Designing a nanobody against a J domain-containing protein

The target is a J domain-containing protein from Alphaproteobacteria, possibly a single domain of it: MQWTNKKGPLPSKLDEMRARTPREILGVADTASIVEIKTRYRELVKTYHPDSVDPFMRSYSEEALKIINDAYARLTRE

The starting binder is this nanobody, numbered sequentially along its chain: QVQLQESGGGLVQAGGSLRLSCAVSGSLRSIDAVGWYRQAPGKQREFVASITSFGRTNYRDSVKGRFTISRDNAKNTVYLQMNSLKPEDTAVYYCNAVRFKDLYGLSMESYWGQGTQVTVSS

Folding the sequences together gives this model.
């Protein structure tokens, strides 16, 4: 469920994240190497780990991490 | 600019119920989470409950099973239903809304209401 205004539902930050490519979700360049991808992923995992966040944001961080993990899996499949 | 308006506070006897409301208005911005903190006189402000933009909730252990946070997206309003109130729930309750300024939550804005007094008499 989403907040609304006169124009209808307002997309959440997670809705915006889901709409992006895996490289955009991780914030890596189109030319990023596998090493750069892994490095960025580790940074994001630390940032969004539920045990590292305020209780206020715990469920948000869990959902964000699922999106990030899926993006990483797509970028590292062989 | 985002504005938060709390309402629903008051005086209630122990065992009673209150429903707090936090209406969110202002400029065009998504809100990633809304929640409640409370502060009793002489104490530090403490987390009570939160709800994310996708409906997941978290609660302080001492209120689990008694308090329920919910939202009405059409009204841009978050509610805190407080049942089985105890004198130790007496505090000013503050609505807090958080918006991430980037995709990763490394930068965020936090908006606070003015607070609403809840007083539970024994």
């Amino acid at each position: 469920m989403q907040w609304t205004n006169k124009k209808g539902p307002l997309p959440s930050k997670l809705d915006e994240m889901r709409a992006r490519t895996p490289r955009e979700i991780l914030g890596v360049a189109d030319t990023a190497s596998i090493v750069e991808i892994k490095t960025r992923y580790r940074e994001l995992v630390k940032t969004y780990h539920p045990d590292s966040v305020d209780p206020f944001m715990r469920s948000y961080s869990e959902e964000a991490l699922k999106i990030i993990n899926d993006a990483y899996a797509r970028l590292t499949r062989e | 600019q985002v504005q938060l308006q709390e309402s629903g506070g008051g005086l209630v006897q122990a065992g009673g119920s209150l429903r707090l409301s936090c209406a969110v208005s202002g400029s065009l911005r998504s809100i990633d989470a809304v929640g409640w903190y409370r502060q009793a006189p002489g104490k530090q402000r403490e987390f009570v409950a939160s709800i994310t933009s996708f409906g997941r909730t978290n609660y302080r252990d001492s209120v689990k099973g008694r308090f329920t946070i919910s939202r009405d997206n059409a009204k841009n309003t978050v509610y805190l239903q407080m049942n089985s109130l105890k004198p130790e729930d007496t505090a000013v309750y503050y609505c807090n809304a958080v918006r991430f300024k980037d995709l990763y939550g490394l930068s965020m804005e936090s908006y606070w209401g003015q607070g609403t007094q809840v007083t539970v008499s024994s």

All structures and binding effects described here are computed predictions, not measurements.

What is the call on Asp32Gln + Ala33Glu + Tyr104Val: keep, cut or indifferent?

Prediction: Cut; binding worsens, and the mutant cannot be placed reliably on the target. In the parent, the best design so far, CDR1 residue Asp32 hydrogen-bonds to the backbone of target Lys13, and Ala33 rests against target Phe56 and Met57. In CDR3, Tyr104 reaches the backbone of target Glu24, Ile25 and Gly27. Valine cannot make those side-chain bonds, and glutamate may suit the greasy patch poorly, but the three effects cannot be separated.

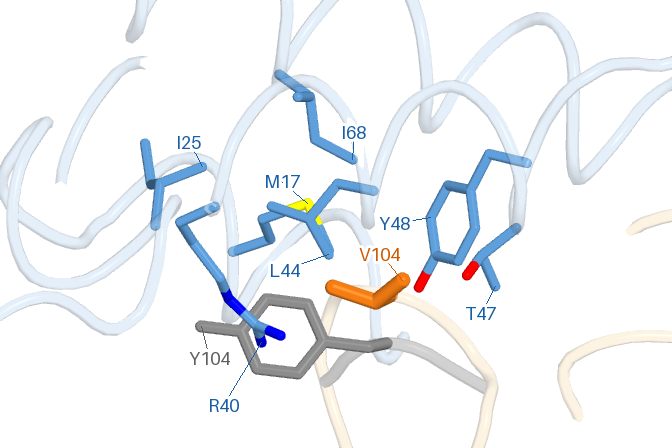
Tyr104Val, laid onto the parent's pose near target Ile25, Leu44 and Tyr48, with the old side chain gray, the new one orange and target residues blue. The close-ups each come from a single predicted structure, whose polar contacts are dashed; the text counts only contacts that most of the models share.

Will the target be bound less tightly after Leu28Ile?

Prediction: No, about equally tightly, though the mutant's pose is uncertain. Binder Leu28, in CDR1, has no consistent contact with the target, so exchanging it for an isomer plausibly changes little. The parent stays.

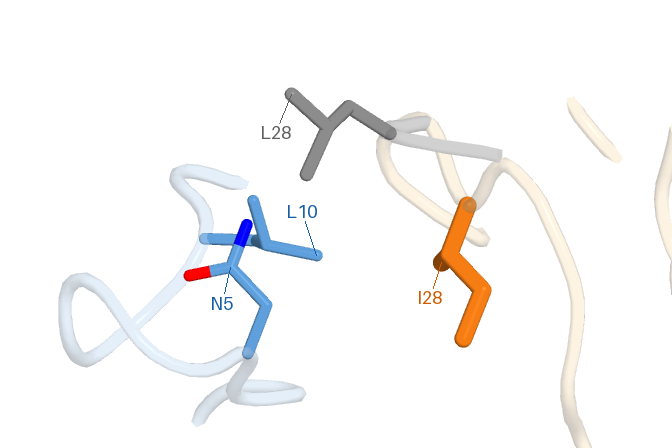
Leu28Ile, laid onto the parent's pose near target Asn5 and Leu10.

How does Phe100Leu affect the bound state?

Prediction: The bound state is stabilised, and this mutant becomes the parent. Binder Phe100, in CDR3, lies against target Lys13, Met57 and Tyr60. Leucine keeps all three neighbours and adds a hydrogen bond from its backbone to Lys13, while binder Asp32 loses its bond to that residue. A smaller, more flexible side chain may let the loop settle more comfortably.

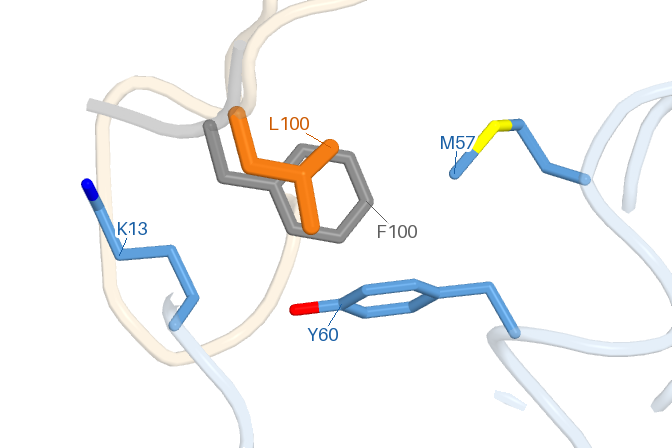
Phe100Leu with target Lys13, Met57 and Tyr60.

Does Phe54Leu + Tyr104Gly hurt or help binding?

Prediction: Neither, so the parent stays. In CDR2, leucine keeps the contact Phe54 has with target Leu14, trading Tyr60 and Glu63 for Arg18. Gly104 gives up all of the tyrosine's side-chain contacts but retains its backbone bond to target Tyr48. New hydrogen bonds from binder Asp32 and Ser53 may compensate. In this combination, at least, the tyrosine ring is dispensable.

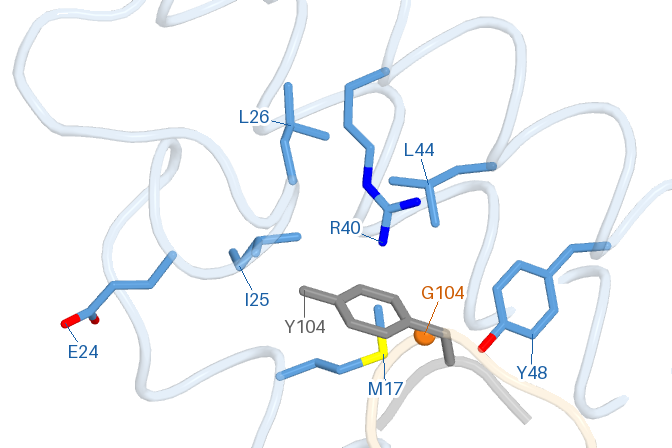
Tyr104Gly with target Glu24, Ile25, Leu44 and Tyr48.

Keep, cut or indifferent: where does Leu100Trp + Tyr104Trp fall?

Prediction: Cut; binding worsens, with no dependable pose. Both CDR3 side chains grow. Tryptophan may crowd the space by target Lys13, Met57 and Tyr60, where leucine already outperforms phenylalanine. At binder position 104 it also removes the hydroxyl that can bond to the target backbone. Either mutation could be responsible.

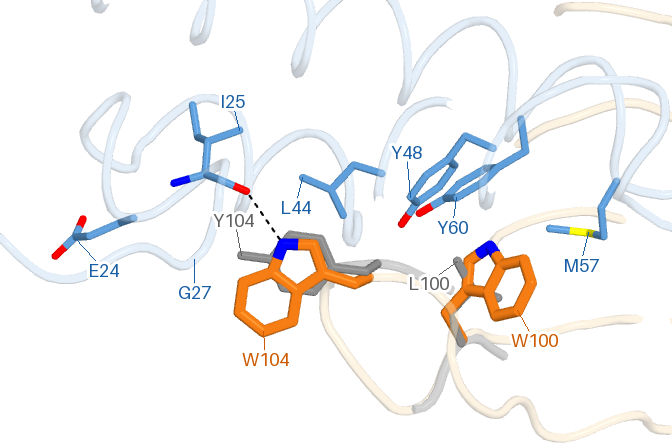
Leu100Trp + Tyr104Trp with target Ile25, Leu44, Tyr48, Met57 and Tyr60.

Does Leu100Phe + Lys101Arg loosen the hold on the target?

Prediction: Yes, the target is held less tightly, and the pose is uncertain. The mutant restores the ring beside target Met57 and Tyr60, while binder Lys101 has no regular contact to lose. Undoing the earlier gain at position 100 is the likeliest cause, although the arginine may contribute.

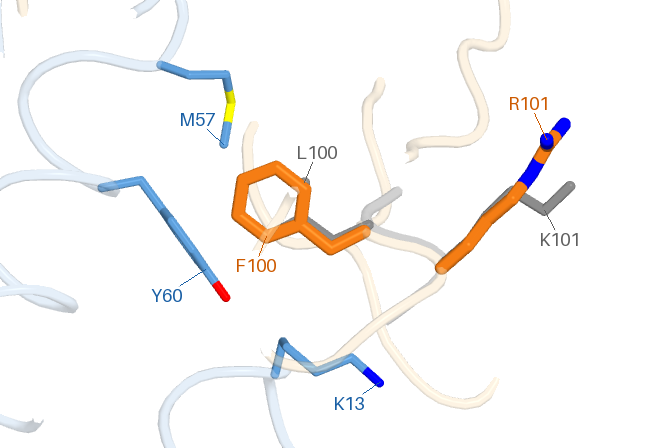
Leu100Phe + Lys101Arg with target Lys13, Met57 and Tyr60.

What is the impact of Ser50Val + Ser53Val on the bound state?

Prediction: It is destabilised, and no clear pose emerges. In CDR2, Ser50 sits against target Phe56 and hydrogen-bonds to its backbone, whereas Ser53 only brushes target Met1, Trp3 and Ser12. Valine has no hydroxyl and branches close to the main chain, so a lost bond or crowding could explain the result.

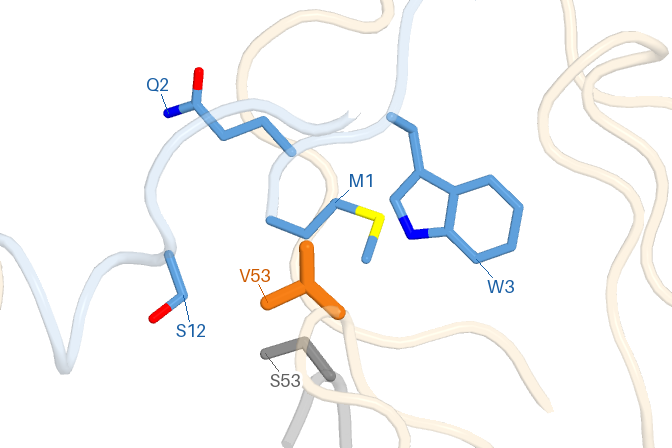
Ser53Val with target Met1, Gln2, Trp3 and Ser12.

Is Val98Trp a help or a hindrance to binding?

Prediction: A hindrance, and the model cannot settle on a pose. Binder Val98, in CDR3, contacts target Phe56 and Met57. Tryptophan is hydrophobic too, but its broad, rigid rings probably do not fit here, with several other binder residues already gathered around Phe56.

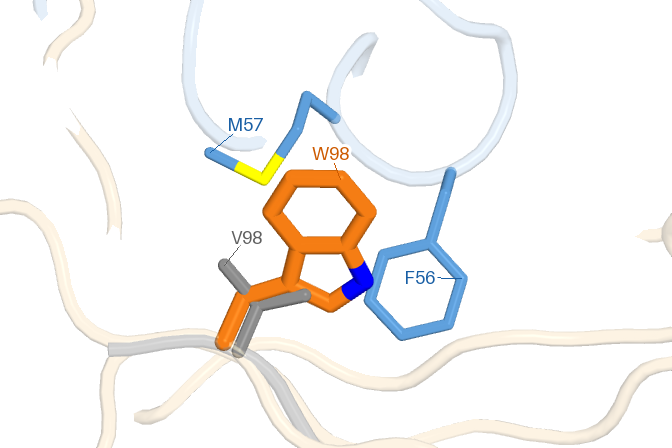
Val98Trp with target Phe56 and Met57.

What is the verdict on Leu103Pro + Tyr104Asn: keep, cut or indifferent?

Prediction: Cut; binding worsens and the placement is unreliable. Binder Leu103 touches target Lys13, Glu16 and Arg20, and both it and Tyr104 bond to target Tyr48 through their backbones. Proline removes an amide hydrogen and restricts the loop, which may disturb that arrangement. Since glycine is tolerated at 104, loss of the ring alone is a less convincing explanation.

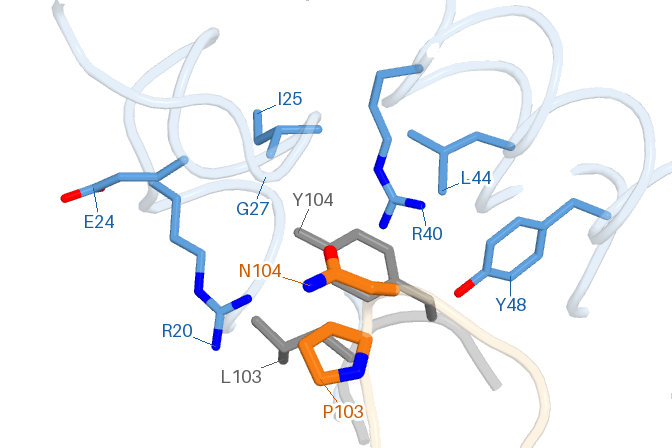
Leu103Pro + Tyr104Asn with target Arg20, Ile25, Leu44 and Tyr48.

Will the target be bound less tightly after Asn96Trp + Lys101Trp?

Prediction: Yes, less tightly. In CDR3, Trp96 meets target Phe56 just as the asparagine does, and position 101 still finds no lasting partner. Binder Arg71 loses touch with target Met1. The added bulk brings no new partners, but the contacts do not fully explain the decline.

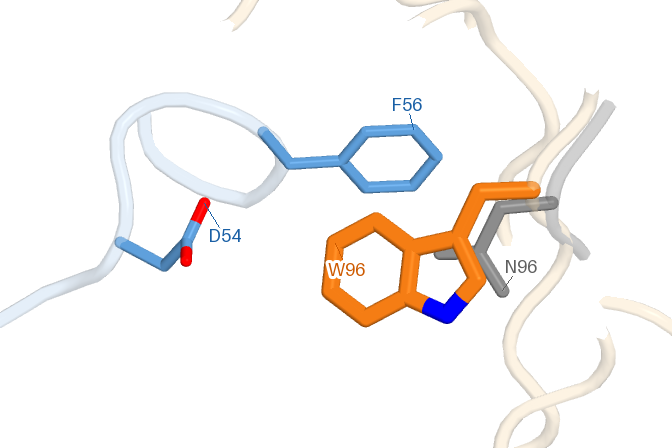
Asn96Trp with target Asp54 and Phe56.

How would you characterise the effect of Asp32Glu + Ser50Gly on the bound state?

Prediction: It is destabilised. The longer Glu32 keeps target Lys13 and Tyr60, adds Ser12 and bonds to the Lys13 backbone. Gly50, however, loses the serine's hydrogen bond and hardly reaches target Phe56, and binder Asn96 also loses that ring. A looser hold on Phe56 is a plausible cause, consistent with the Ser50Val mutant, though neither isolates position 50.

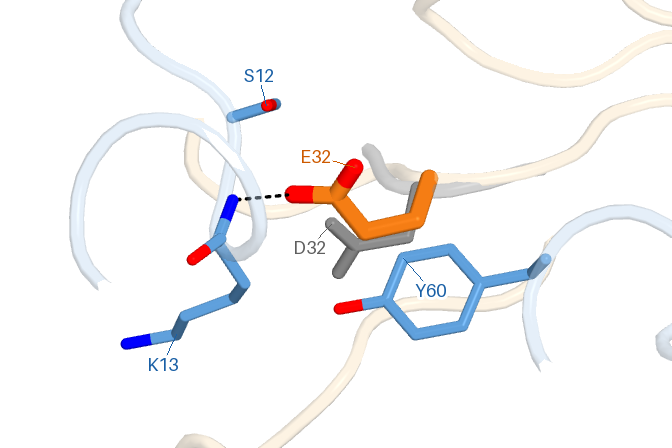
Asp32Glu with target Ser12, Lys13 and Tyr60.

Does Leu100Glu hurt or help the binder?

Prediction: Neither, and leucine stays. Glutamate gives up the contact with target Met57 and the backbone bond to Lys13, but hydrogen-bonds to target Tyr48 and Tyr60. Polar bonds apparently make up for the losses, suggesting that this site cares more about avoiding a bulky ring than about hydrophobicity.

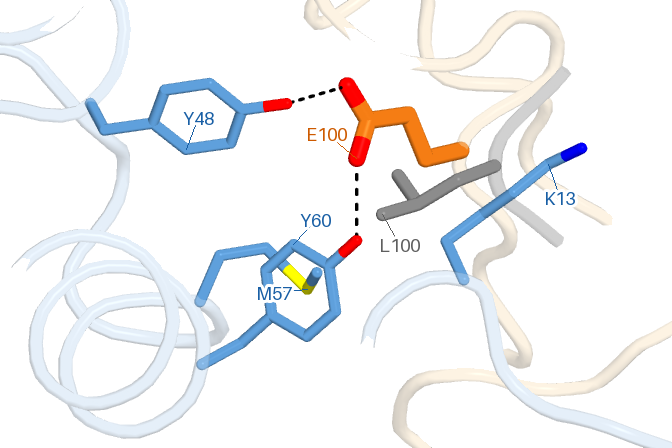
Leu100Glu with target Lys13, Tyr48, Met57 and Tyr60.

Is Asp102Ser a keep, a cut or a matter of indifference?

Prediction: Indifferent; binding is flat and the parent stays. This CDR3 position only grazes target Lys13 with either side chain, so its negative charge seems to contribute little. Elsewhere, binder Asp32 gains hydrogen bonds while Leu100 loses one.

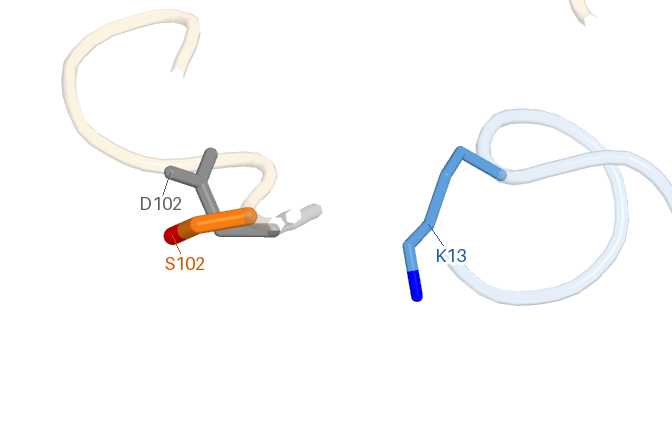
Asp102Ser with target Lys13.

Does Ile51Phe + Phe54Tyr weaken the grip on the target?

Prediction: No, the grip is about the same, and the parent stays. In CDR2, Phe51 reaches target Met1, where isoleucine has no steady partner. Tyr54 keeps target Leu14 and Tyr60 and swaps Glu63 for Ser12. These changes may be offset as binder Thr52 loses target Ser59 and Tyr60, and Thr57 loses its backbone bond to Ser59.

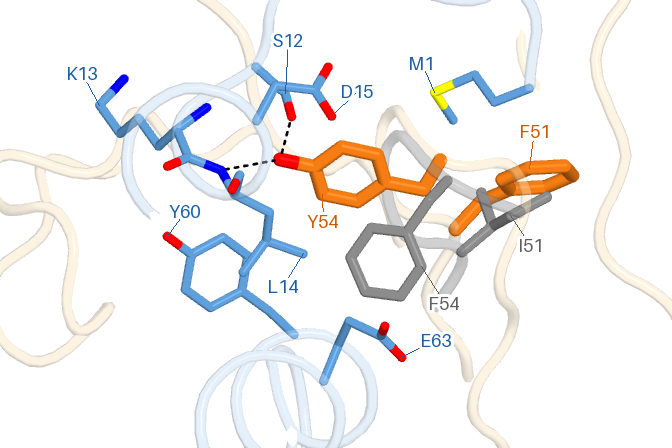
Ile51Phe + Phe54Tyr with target Met1, Ser12, Leu14, Tyr60 and Glu63.

What does Thr57Tyr + Val98Lys do to the bound state?

Prediction: It stabilises it, and both mutations pass into the new parent. Tyr57 in CDR2 preserves the backbone bond to target Ser59, and Lys98 retains valine's contacts with target Phe56 and Met57. Lysine's slender, flexible chain may fit where tryptophan seems not to. The new contacts arise elsewhere, from binder Arg29, Tyr104 and Met108 to target Leu10, Met17 and Met57 respectively, so neither mutation clearly earns the credit.

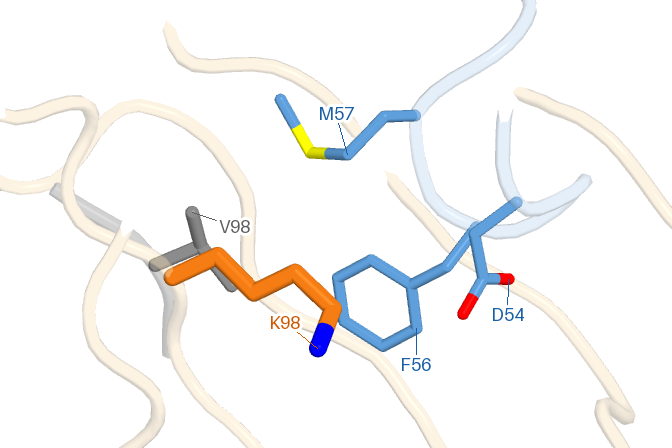
Val98Lys with target Asp54, Phe56 and Met57.

Does Ser30Tyr + Leu103Phe hurt or help binding?

Prediction: It helps greatly, and this mutant becomes the parent. In CDR1, Ser30 has no stable contact, whereas tyrosine lies along target Ser12, Lys13 and Glu16 and hydrogen-bonds to Glu16. Binder Leu103 sits by target Lys13 and Arg20, but phenylalanine nestles among Leu14, Met17, Tyr48 and Ile68, keeping the backbone bond to Tyr48. Filling this hydrophobic pocket is an appealing explanation, though both rings may contribute.

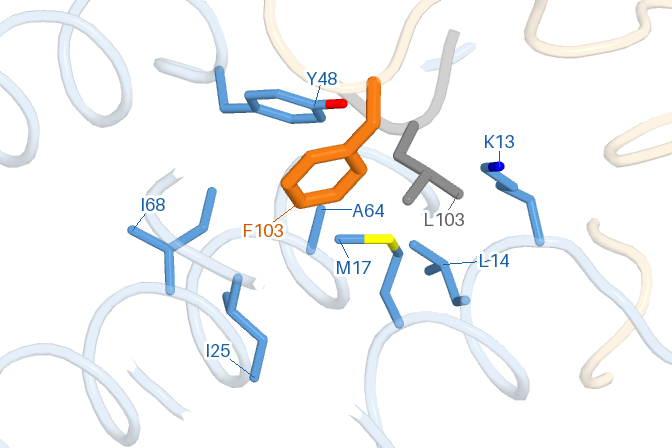
Leu103Phe with target Leu14, Met17, Tyr48 and Ile68.

What is the call on Leu28Ile + Asn58Asp + Gly105Thr: keep, cut or indifferent?

Prediction: Keep; binding improves, and all three enter the parent. In CDR2, Asn58 bonds to the backbone of target Pro55, whereas aspartate forms a salt bridge with target Arg58 and hydrogen-bonds to Ser59. Binder position 28 goes from glancing contact to lying against target Met1, Gln2 and Trp3, replacing binder Ile31 as a backbone partner for Trp3. Thr105 in CDR3, like glycine, merely skims target Thr47. The charge pair is a likely contributor, but Leu28Ile, neutral on the starting design, may matter now.

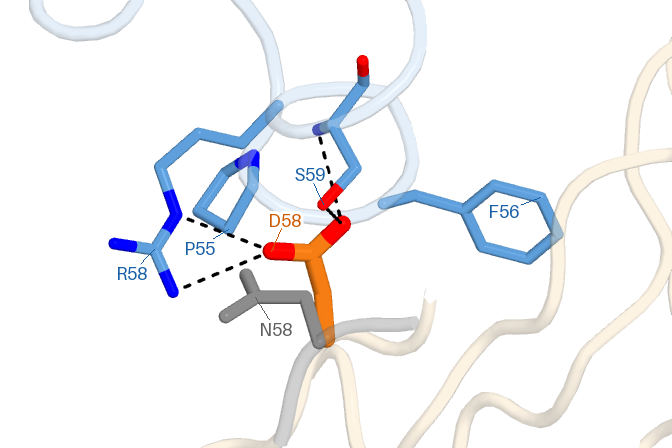
Asn58Asp with target Pro55, Phe56, Arg58 and Ser59.

Will the target be bound less tightly after Tyr57Ile?

Prediction: No, about equally tightly, and tyrosine stays. Binder Tyr57 meets target Ser59 through its backbone, and isoleucine leaves only a faint contact there. Neither that bond nor the ring appears essential in this parent.

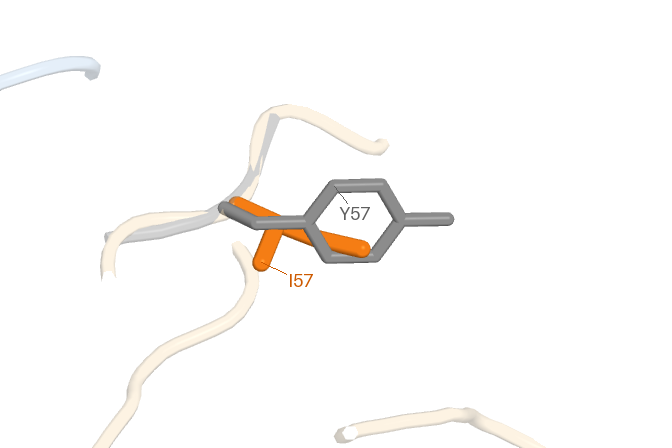
The binder's Tyr57Ile mutation, with no target residue near enough to be drawn.

How does Ala33Gly + Ser53Ile affect the bound state?

Prediction: It is destabilised, so the parent stays. Without alanine's methyl group, binder position 33 loses target Met57 and most of its contact with Phe56. Ile53 touches target Ser12 but loses the serine's contact and backbone-to-backbone bond with target Leu10. Binder Ile28 also loses its bond to target Trp3. Either mutation could be the cause.

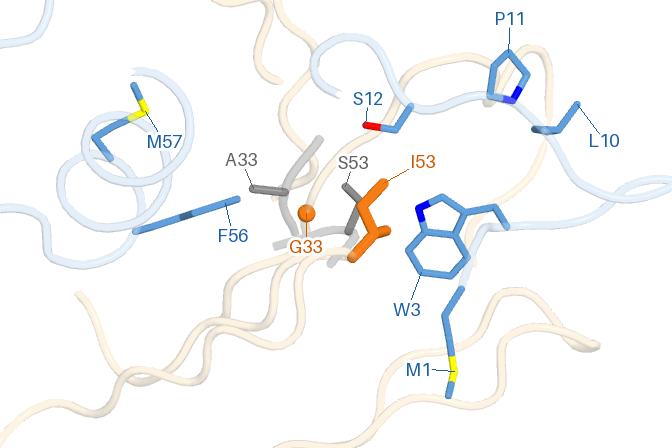
Ala33Gly + Ser53Ile with target Trp3, Leu10, Ser12, Phe56 and Met57.

The best design overall carries Leu28Ile + Ser30Tyr + Thr57Tyr + Asn58Asp + Val98Lys + Phe100Leu + Leu103Phe + Gly105Thr. It has a confidently modelled interface and is predicted to bind far better than the starting nanobody.

Its sequence is: QVQLQESGGGLVQAGGSLRLSCAVSGSIRYIDAVGWYRQAPGKQREFVASITSFGRYDYRDSVKGRFTISRDNAKNTVYLQMNSLKPEDTAVYYCNAKRLKDFYTLSMESYWGQGTQVTVSS

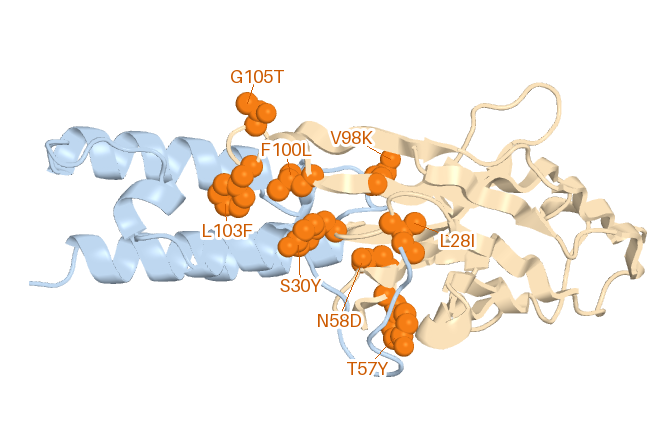
The whole final complex, with the target pale blue, the binder pale orange and side chains that differ from the start as orange spheres.

What does this target want from a binder? The predictions favor a close fit around three hydrophobic features. Target Phe56 and Met57 are enclosed by binder Ala33, Tyr37, Phe47, Ser50, Asn96, Lys98 and Met108, with small side chains at 33 and 50 and a slim one at 98. Target Trp3 is surrounded by binder Val24, Ile28, Val34 and framework residues Arg71, Asn76 and Val78. The pocket at target Leu14, Met17, Tyr48 and Ile68 takes an aromatic ring from binder position 103.

Around these, the predictions favor binder Tyr30 and Asp32 along target Ser12 and Lys13, a medium-sized side chain at binder position 100, and an acid at 58 facing target Arg58. Binder positions 54, 57 and 102 look more forgiving.

They disfavor tryptophan at binder position 98 and bulky rings at 100. With less certainty, because these mutations only appear in combinations, they also disfavor tryptophan at 96, proline at 103 and replacing Ala33, Ser50 or Ser53.